User: What surface of human SET domain-containing protein 9 (SETD9) does this 84-residue minibinder cover?

Target: MPGRLLRGLWQRWRRYKYRFVPWIALNLSHNPRTLRYVPEESKDKVISDEDVLGTLLKVFQALFLNDFNKQSEILSMLPESVKSKYQDLLAVEHQGVKLLENRHQQQSTFKPEEILYKTLGFSVAQATSSLISAGKGVFVTKGLVPKGAVVSMYPGTVYQKYEPIFFQSIGNPFIFRCLDGVLIDGNDKGISKVVYRSCNGRDRLGPLKMSDSTWLTSEIHNPLAVGQYVNNCSNDRAANVCYQEFDVPAVFPIELKQYLPNIAYSYDKQSPLRCVVLVALRDINQGEELFSNYYTIVS

Starting binder: SKVRVTIEGSDPEKVREIVDRAVEIAEELGGEVVIYIEMKGDEFKVYIVVEGLSEEDAKRLAEEIRKIAEELGVKVEVKIKPEK

This is the structural model for those sequences.
Amino acid sequence: MPGRLLRGLWQRWRRYKYRFVPWIALNLSHNPRTLRYVPEESKDKVISDEDVLGTLLKVFQALFLNDFNKQSEILSMLPESVKSKYQDLLAVEHQGVKLLENRHQQQSTFKPEEILYKTLGFSVAQATSSLISAGKGVFVTKGLVPKGAVVSMYPGTVYQKYEPIFFQSIGNPFIFRCLDGVLIDGNDKGISKVVYRSCNGRDRLGPLKMSDSTWLTSEIHNPLAVGQYVNNCSNDRAANVCYQEFDVPAVFPIELKQYLPNIAYSYDKQSPLRCVVLVALRDINQGEELFSNYYTIVS
Amino acid sequence: SKVRVTIEGSDPEKVREIVDRAVEIAEELGGEVVIYIEMKGDEFKVYIVVEGLSEEDAKRLAEEIRKIAEELGVKVEVKIKPEK
Repeated sequence: MPGRLLRGLWQRWRRYKYRFVPWIALNLSHNPRTLRYVPEESKDKVISDEDVLGTLLKVFQALFLNDFNKQSEILSMLPESVKSKYQDLLAVEHQGVKLLENRHQQQSTFKPEEILYKTLGFSVAQATSSLISAGKGVFVTKGLVPKGAVVSMYPGTVYQKYEPIFFQSIGNPFIFRCLDGVLIDGNDKGISKVVYRSCNGRDRLGPLKMSDSTWLTSEIHNPLAVGQYVNNCSNDRAANVCYQEFDVPAVFPIELKQYLPNIAYSYDKQSPLRCVVLVALRDINQGEELFSNYYTIVS
Repeated sequence: SKVRVTIEGSDPEKVREIVDRAVEIAEELGGEVVIYIEMKGDEFKVYIVVEGLSEEDAKRLAEEIRKIAEELGVKVEVKIKPEK
């Protein structure tokens, strides 16, 4: 009798053994941990999930086409349903004729920031914050951000509620807690960087990457992936963006996943990938720094 | 050459320190680092694989990791395998 019950529990434990971490037991009082979290009111979304998805697809598609010559080699390894979306461009490239040459376009590729501007009408980038001692911040570098626009994404490794986030959480100010307890480690240095790259290498399909690792470098391919550097609001700096959680749908185009700045720590693929976007609460002018409303727990 | 490192310990600060140092040295040598971290009972287990090193650099990495582990009192196992 007990052996059959224990065998069932053991099989469930084997399925979850790499995910079970007693969060409180790992938060030693002499090893302070920092969690960035949002108020409960943040569950009220400013824009729909469809609008978030539409914006991401529009930007990622533009980034993909901007470098199509390198992407066409990857497309040859993908199902015909994917390749058929690009048949006209593949045919032109094979014939050695580029449509841009007939329009006297002399630029080989645009910078990602320029693609963002051409696509959404604004651009953002990290730079030294206007706040003394805050380090980096994120600024609108070109154009005007309309209220309700997706302005940025919070990058990093995604941990489900029971997955281990061990000593990489010690002294790490970039851990974001979602409303349901999912964590995103947005630190671009140290062990956090290597963990993200390890997960990215695990999930790649040959030359095709299943997430963007360039947010860890000085040359970011997804210019939205700077959200970990958006500073907290204050009495003197009102919030102009909010966080909005978004689960990547199963139908997300496989060739565009290379621009998602998030990757799951676990390989089990039972849950959709969580992303966090930053959404404008008002029109934001060129030159303004982005500020969000979040709390910090030091344990 | 490929270097495989297994680190075990119950003190999170000491385990983190040797992991940080191992990653730092491996990247200085131009190696590609893969890491996996788990907990079994009250002990951390860290698996590190470093690829793309010359045999000389792989031996240097292994020696530095063992030295740091001895200084910290952290249990490590280091294996060097040729790449084909």

Reply: It covers a largely hydrophobic patch around target F166, F167, I170, I191 and V194, using its first helix and its second and third strands. None of these binders has been made or assayed; all structures and outcomes are computed.

User: I claim the V34Y mutant binds better than the start. Agree or disagree?

Reply: Disagree; predicted binding is about equal, so the start remains the running best. On strand 2, tyrosine rests against target S198, which valine only grazes, but the binder shifts, trading some hydrophobic contacts for others.

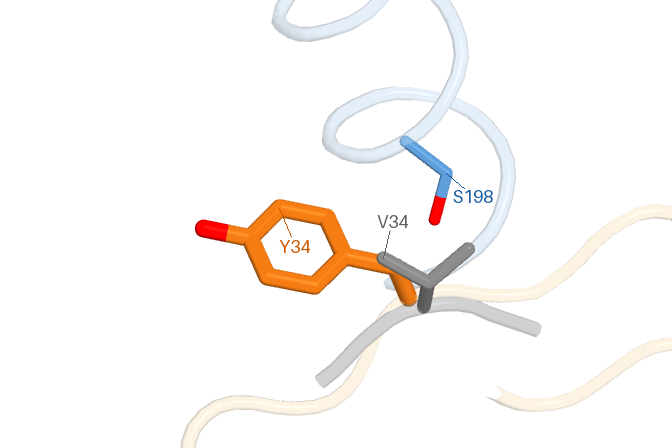
V34Y beside target S198, with the old side chain gray, the new one orange and target residues blue. Each close-up shows one of several predicted models, with close polar atoms joined by dashes; the text goes by what most predictions agree on, which may be fewer bonds.

User: What's the likely effect of Y36V with V46F?

Reply: Likely a large loss in predicted binding. Originally, binder Y36 on strand 2 brushes target Y265, and binder V46 on strand 3 meets target F167. The mutant has no reliable placement, so contacts cannot explain the loss.

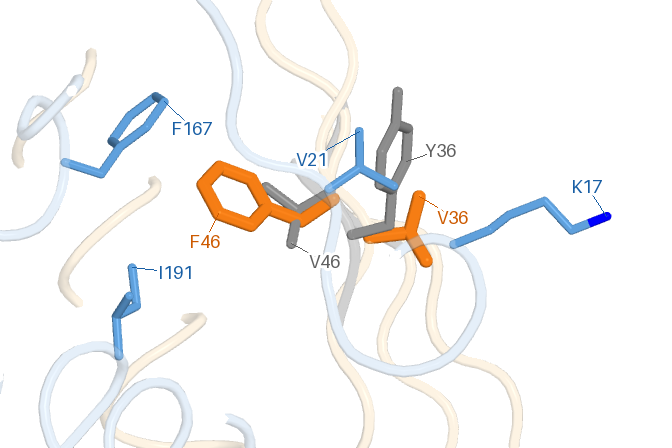
V46F and Y36V near target F167 and I191, with the old binder overlaid on the new pose.

User: Suppose someone swaps in V19I and M39Y. Is that an upgrade?

Reply: No, a predicted downgrade. Helix position 19 keeps target F167 and I191, while strand position 39 leaves target F166 for R19 and P164. Binder I37 also loses target F166, and binder V46 loses target F167, which may explain the cost.

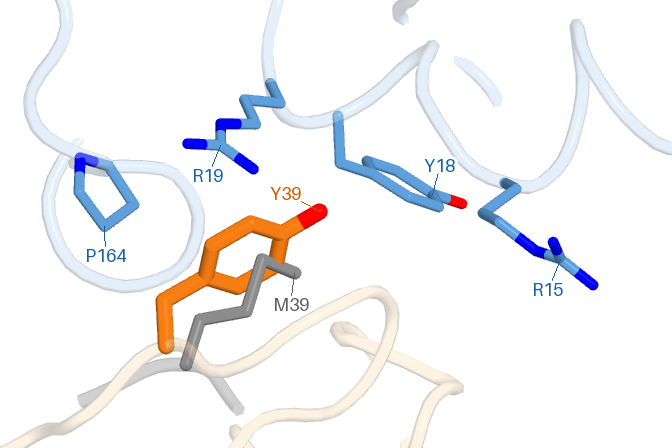
M39Y near target R19 and P164, with the old binder overlaid.

User: Tell me whether V19I, M39R and F44W together affect binding.

Reply: They seem to: modelled binding weakens. On strand 3, tryptophan adds target Y18 and P164, but position 39 gives up target F166, position 19 loses target F167, and the binder moves. No single replacement can be blamed.

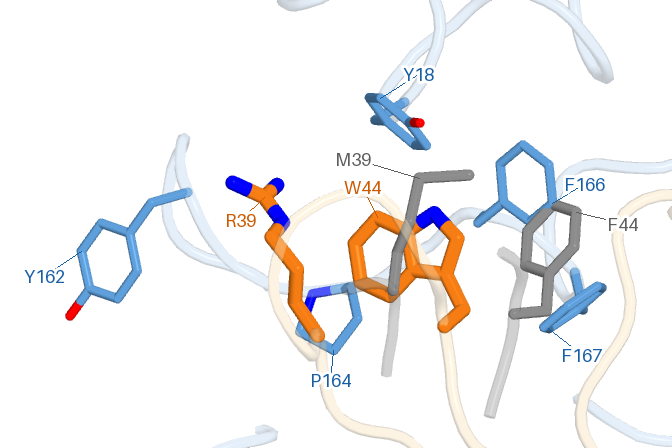
F44W and M39R among target Y18, Y162, P164, F166 and F167, with the old binder overlaid.

User: Is the Y36R mutant worth pursuing?

Reply: Yes, it is predicted to bind better and becomes the running best. Both side chains only skim target Y265 from strand 2, so the contacts leave the gain unexplained.

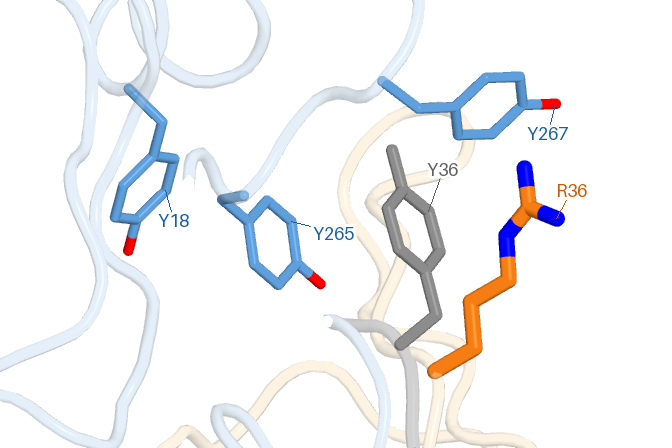
Y36R with target Y18, Y265 and Y267.

User: Briefly, what is the expected effect of E27M, R36I and D42H?

Reply: They are expected to diminish binding greatly. They remove binder E27's salt bridge from the helix to target R197, the newly adopted binder R36, and a loop aspartate lying near target R15. Losing those charges may matter, but the mutant's placement is too uncertain to show how.

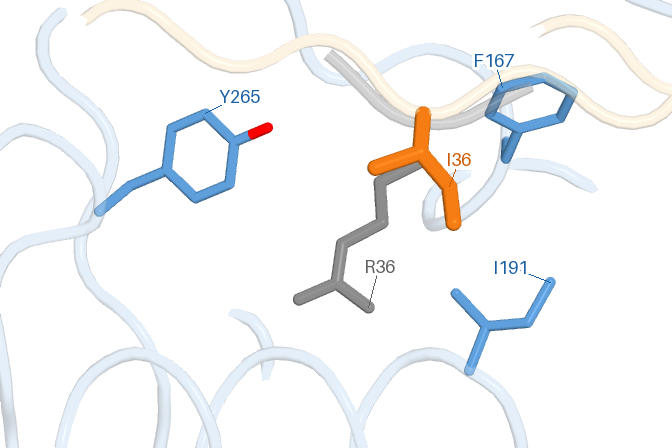
R36I with target F167, I191 and Y265, with the old binder overlaid.

User: I claim the mutant with E13L and F44W beats the running best. Agree or disagree?

Reply: Disagree; computed binding is about equal, and neither replacement is kept. Helix position 13, previously free of lasting contacts, reaches target F166, and position 44 extends from target F166 and F167 to Y18 and P164 as well. Losses elsewhere, including binder R16's hydrogen bond to the target I170 backbone, may offset this.

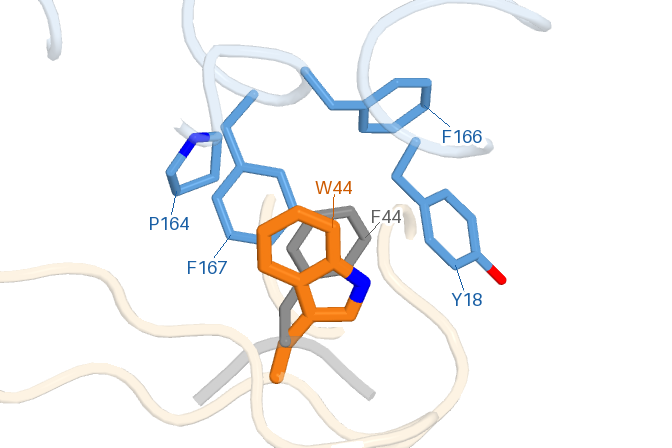
F44W among target Y18, P164, F166 and F167.

User: What's the likely effect of E13L, V23I and F44W?

Reply: A gain in binding is predicted, and all three join Y36R in the running best. Binder V23 hardly reaches target V194, whereas isoleucine sits against both I191 and V194. Binder W44 again adds target Y18 and P164, and binder L13 merely grazes target I170. Only V23I separates this mutant from the previous one, so its extra carbon plausibly fills a hydrophobic gap beside the helix.

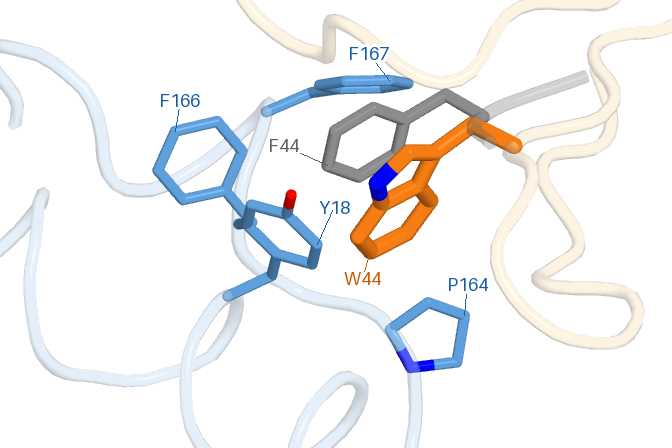
F44W in the triple mutant, with target Y18, P164, F166 and F167.

User: Suppose someone swaps in V15I and M39Y. Would that be an upgrade?

Reply: No, more of a wash in the predictions, so the running best stands. Helix position 15 touches target F167 with either side chain. Position 39 moves from target Y18 to R15 and P164. Binder E32 gains a salt bridge to target R197, but binder W44 loses target Y18, so the changes may cancel.

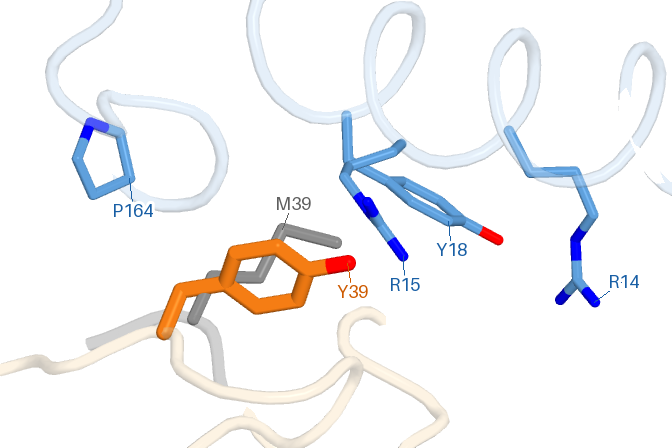
M39Y with target R14, R15, Y18 and P164.

User: Tell me whether V19I with E38R affects binding.

Reply: It seems to: predicted binding probably weakens. Isoleucine adds target F167 to valine's contact with target I191, while binder P12 loses F167. Position 38, on strand 2, has no lasting target contact before or after. The contacts offer no clear cause.

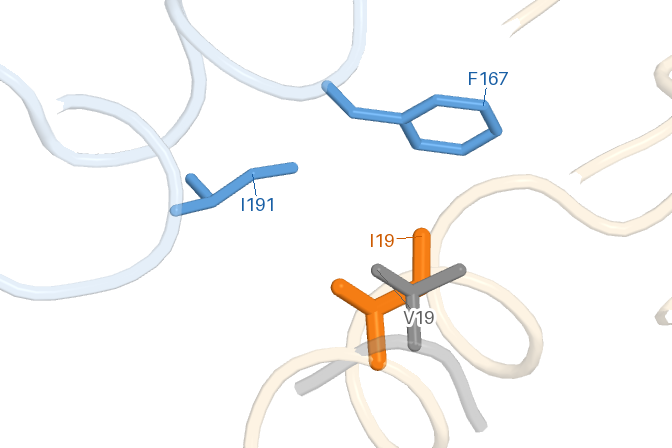
V19I beside target F167 and I191.

User: Is M39Y alone worth pursuing?

Reply: Not for binding, which is computed to be about unchanged; the running best keeps methionine. Tyrosine retains the contact with target Y18 and adds target R14, to no evident benefit.

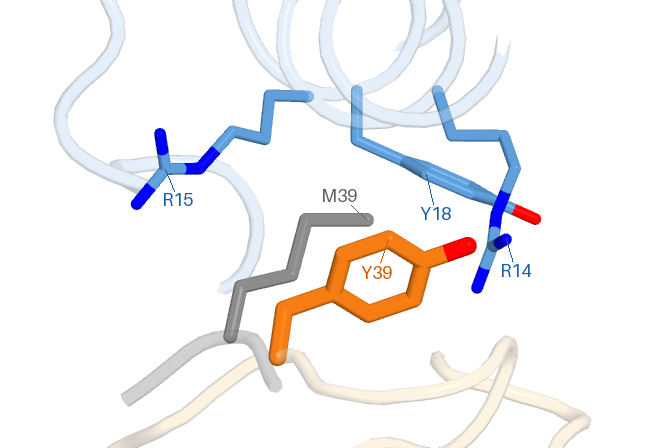
M39Y with target R14, R15 and Y18.

User: For my report, what is the expected effect of V19I, V34Y, M39Y and E43R?

Reply: They are expected to enhance binding, and all four enter the running best. Binder I19 adds target F167 alongside I191, and binder Y39 adds target R14 alongside Y18. Binder Y34 lies against target R197 and S198, where valine only brushes S198, and neighbouring binder V33 gains a backbone hydrogen bond to target R197. Position 43, on strand 3, has no persistent contact either way.

Several small additions may work together, since V34Y and M39Y are each neutral alone in earlier designs, and V19I otherwise appears in mutants that fare worse or probably worse. No one replacement can take the credit.

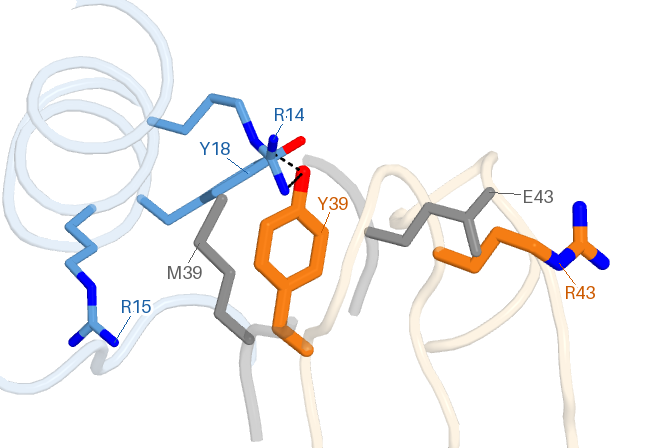
M39Y and E43R with target R14, R15 and Y18.

User: I claim Y39L improves on the running best. Agree or disagree?

Reply: Disagree; modelled binding is about equal, and tyrosine stays. Leucine keeps target Y18 but gives up target R14. New contacts elsewhere, such as binder D11 against target W10, may compensate.

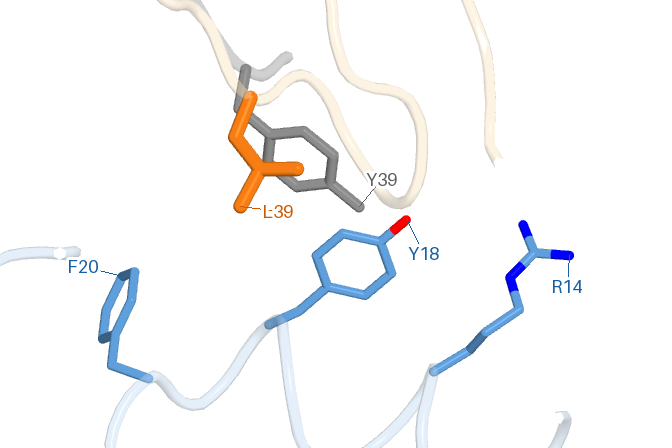
Y39L with target R14, Y18 and F20.

User: What's the likely effect of Y39N with G41W?

Reply: Likely no real change in predicted binding, so neither is adopted. The small, polar asparagine lets go of target R14 and Y18. In the loop, glycine skims target R14, while tryptophan finds no lasting partner. Binder P12 and L13 pick up target W13, which may make up the difference, and the contacts at position 39 look dispensable.

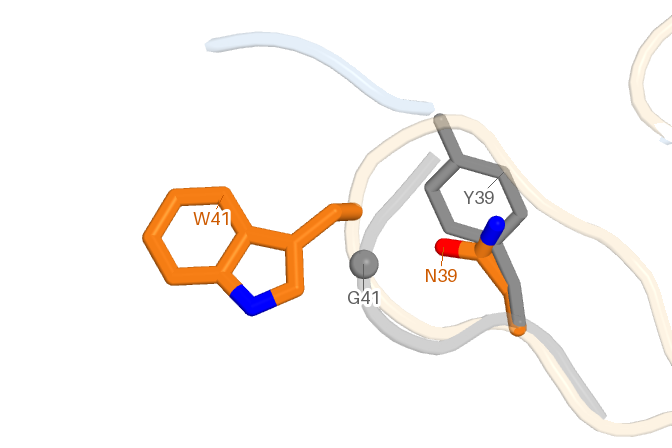
Y39N and G41W with the old binder overlaid and no target residue near enough to draw.

User: Suppose someone swaps in Y39L and K40S. Is that an upgrade?

Reply: No, a predicted downgrade. Leucine again keeps only target Y18, and serine on strand 2 loses lysine's faint touch on target R14. Binder R16 also loses target I170, hydrogen bond included, and binder Y34 loses target R197. Since Y39L alone is neutral, K40S is the likely cause in this pairing, perhaps through those indirect losses.

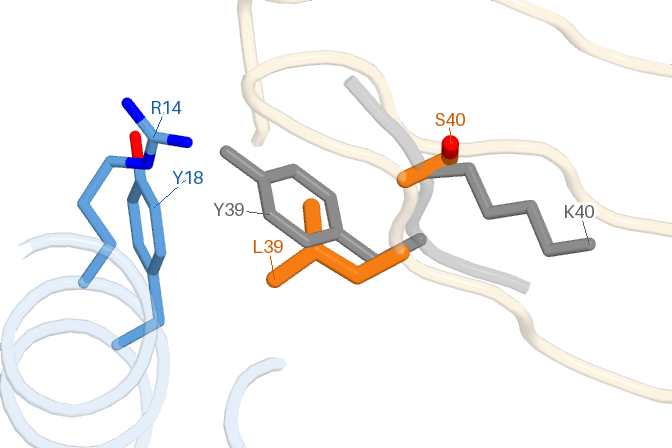
Y39L and K40S with target R14 and Y18.

User: Which design is best overall?

Reply: The one carrying E13L, V19I, V23I, V34Y, Y36R, M39Y, E43R and F44W. It is predicted to bind far better than the start, and its interface is modelled with confidence.

Final binder: SKVRVTIEGSDPLKVREIIDRAIEIAEELGGEVYIRIEYKGDRWKVYIVVEGLSEEDAKRLAEEIRKIAEELGVKVEVKIKPEK

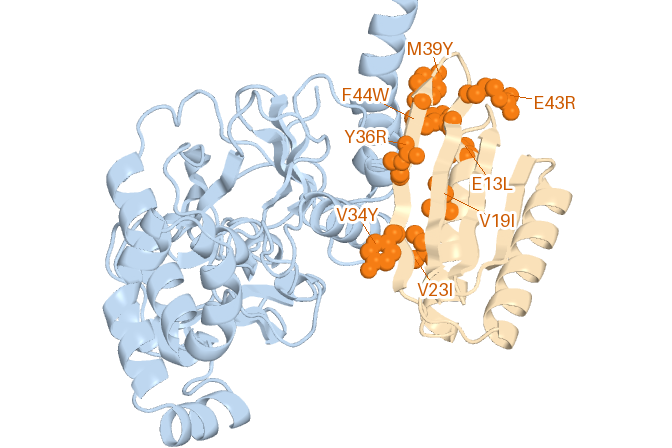
The final complex, with the target pale blue, the binder pale orange and side chains that differ from the start as orange spheres.

User: What does this target want from a binder?

Reply: The predictions favor hydrophobic cover over two areas. Binder P12, V15, I19, I37 and a large aromatic, W44, surround target F166 and F167, while branched aliphatic side chains at binder 19, 23 and 35 cover target I191 and V194. Isoleucine at 23 has the clearest support among these.

Polar contacts complete the interface: binder R16 hydrogen-bonds to the backbone of target F167 and I170, binder V33 and I35 make backbone hydrogen bonds to target R197 and S198, and binder D42 pairs with target R14. The predictions also favor arginine at binder 36, for unclear reasons, and tyrosines at 34 and 39 only as part of a combination. Position 39 tolerates leucine too.

They disfavor K40S alongside Y39L, and V19I combined with M39Y, or with M39R and F44W, in the starting design. Above all, they argue against Y36V with V46F and against E27M with R36I and D42H. Both sets put a branched aliphatic residue at 36, though neither isolates it as the cause.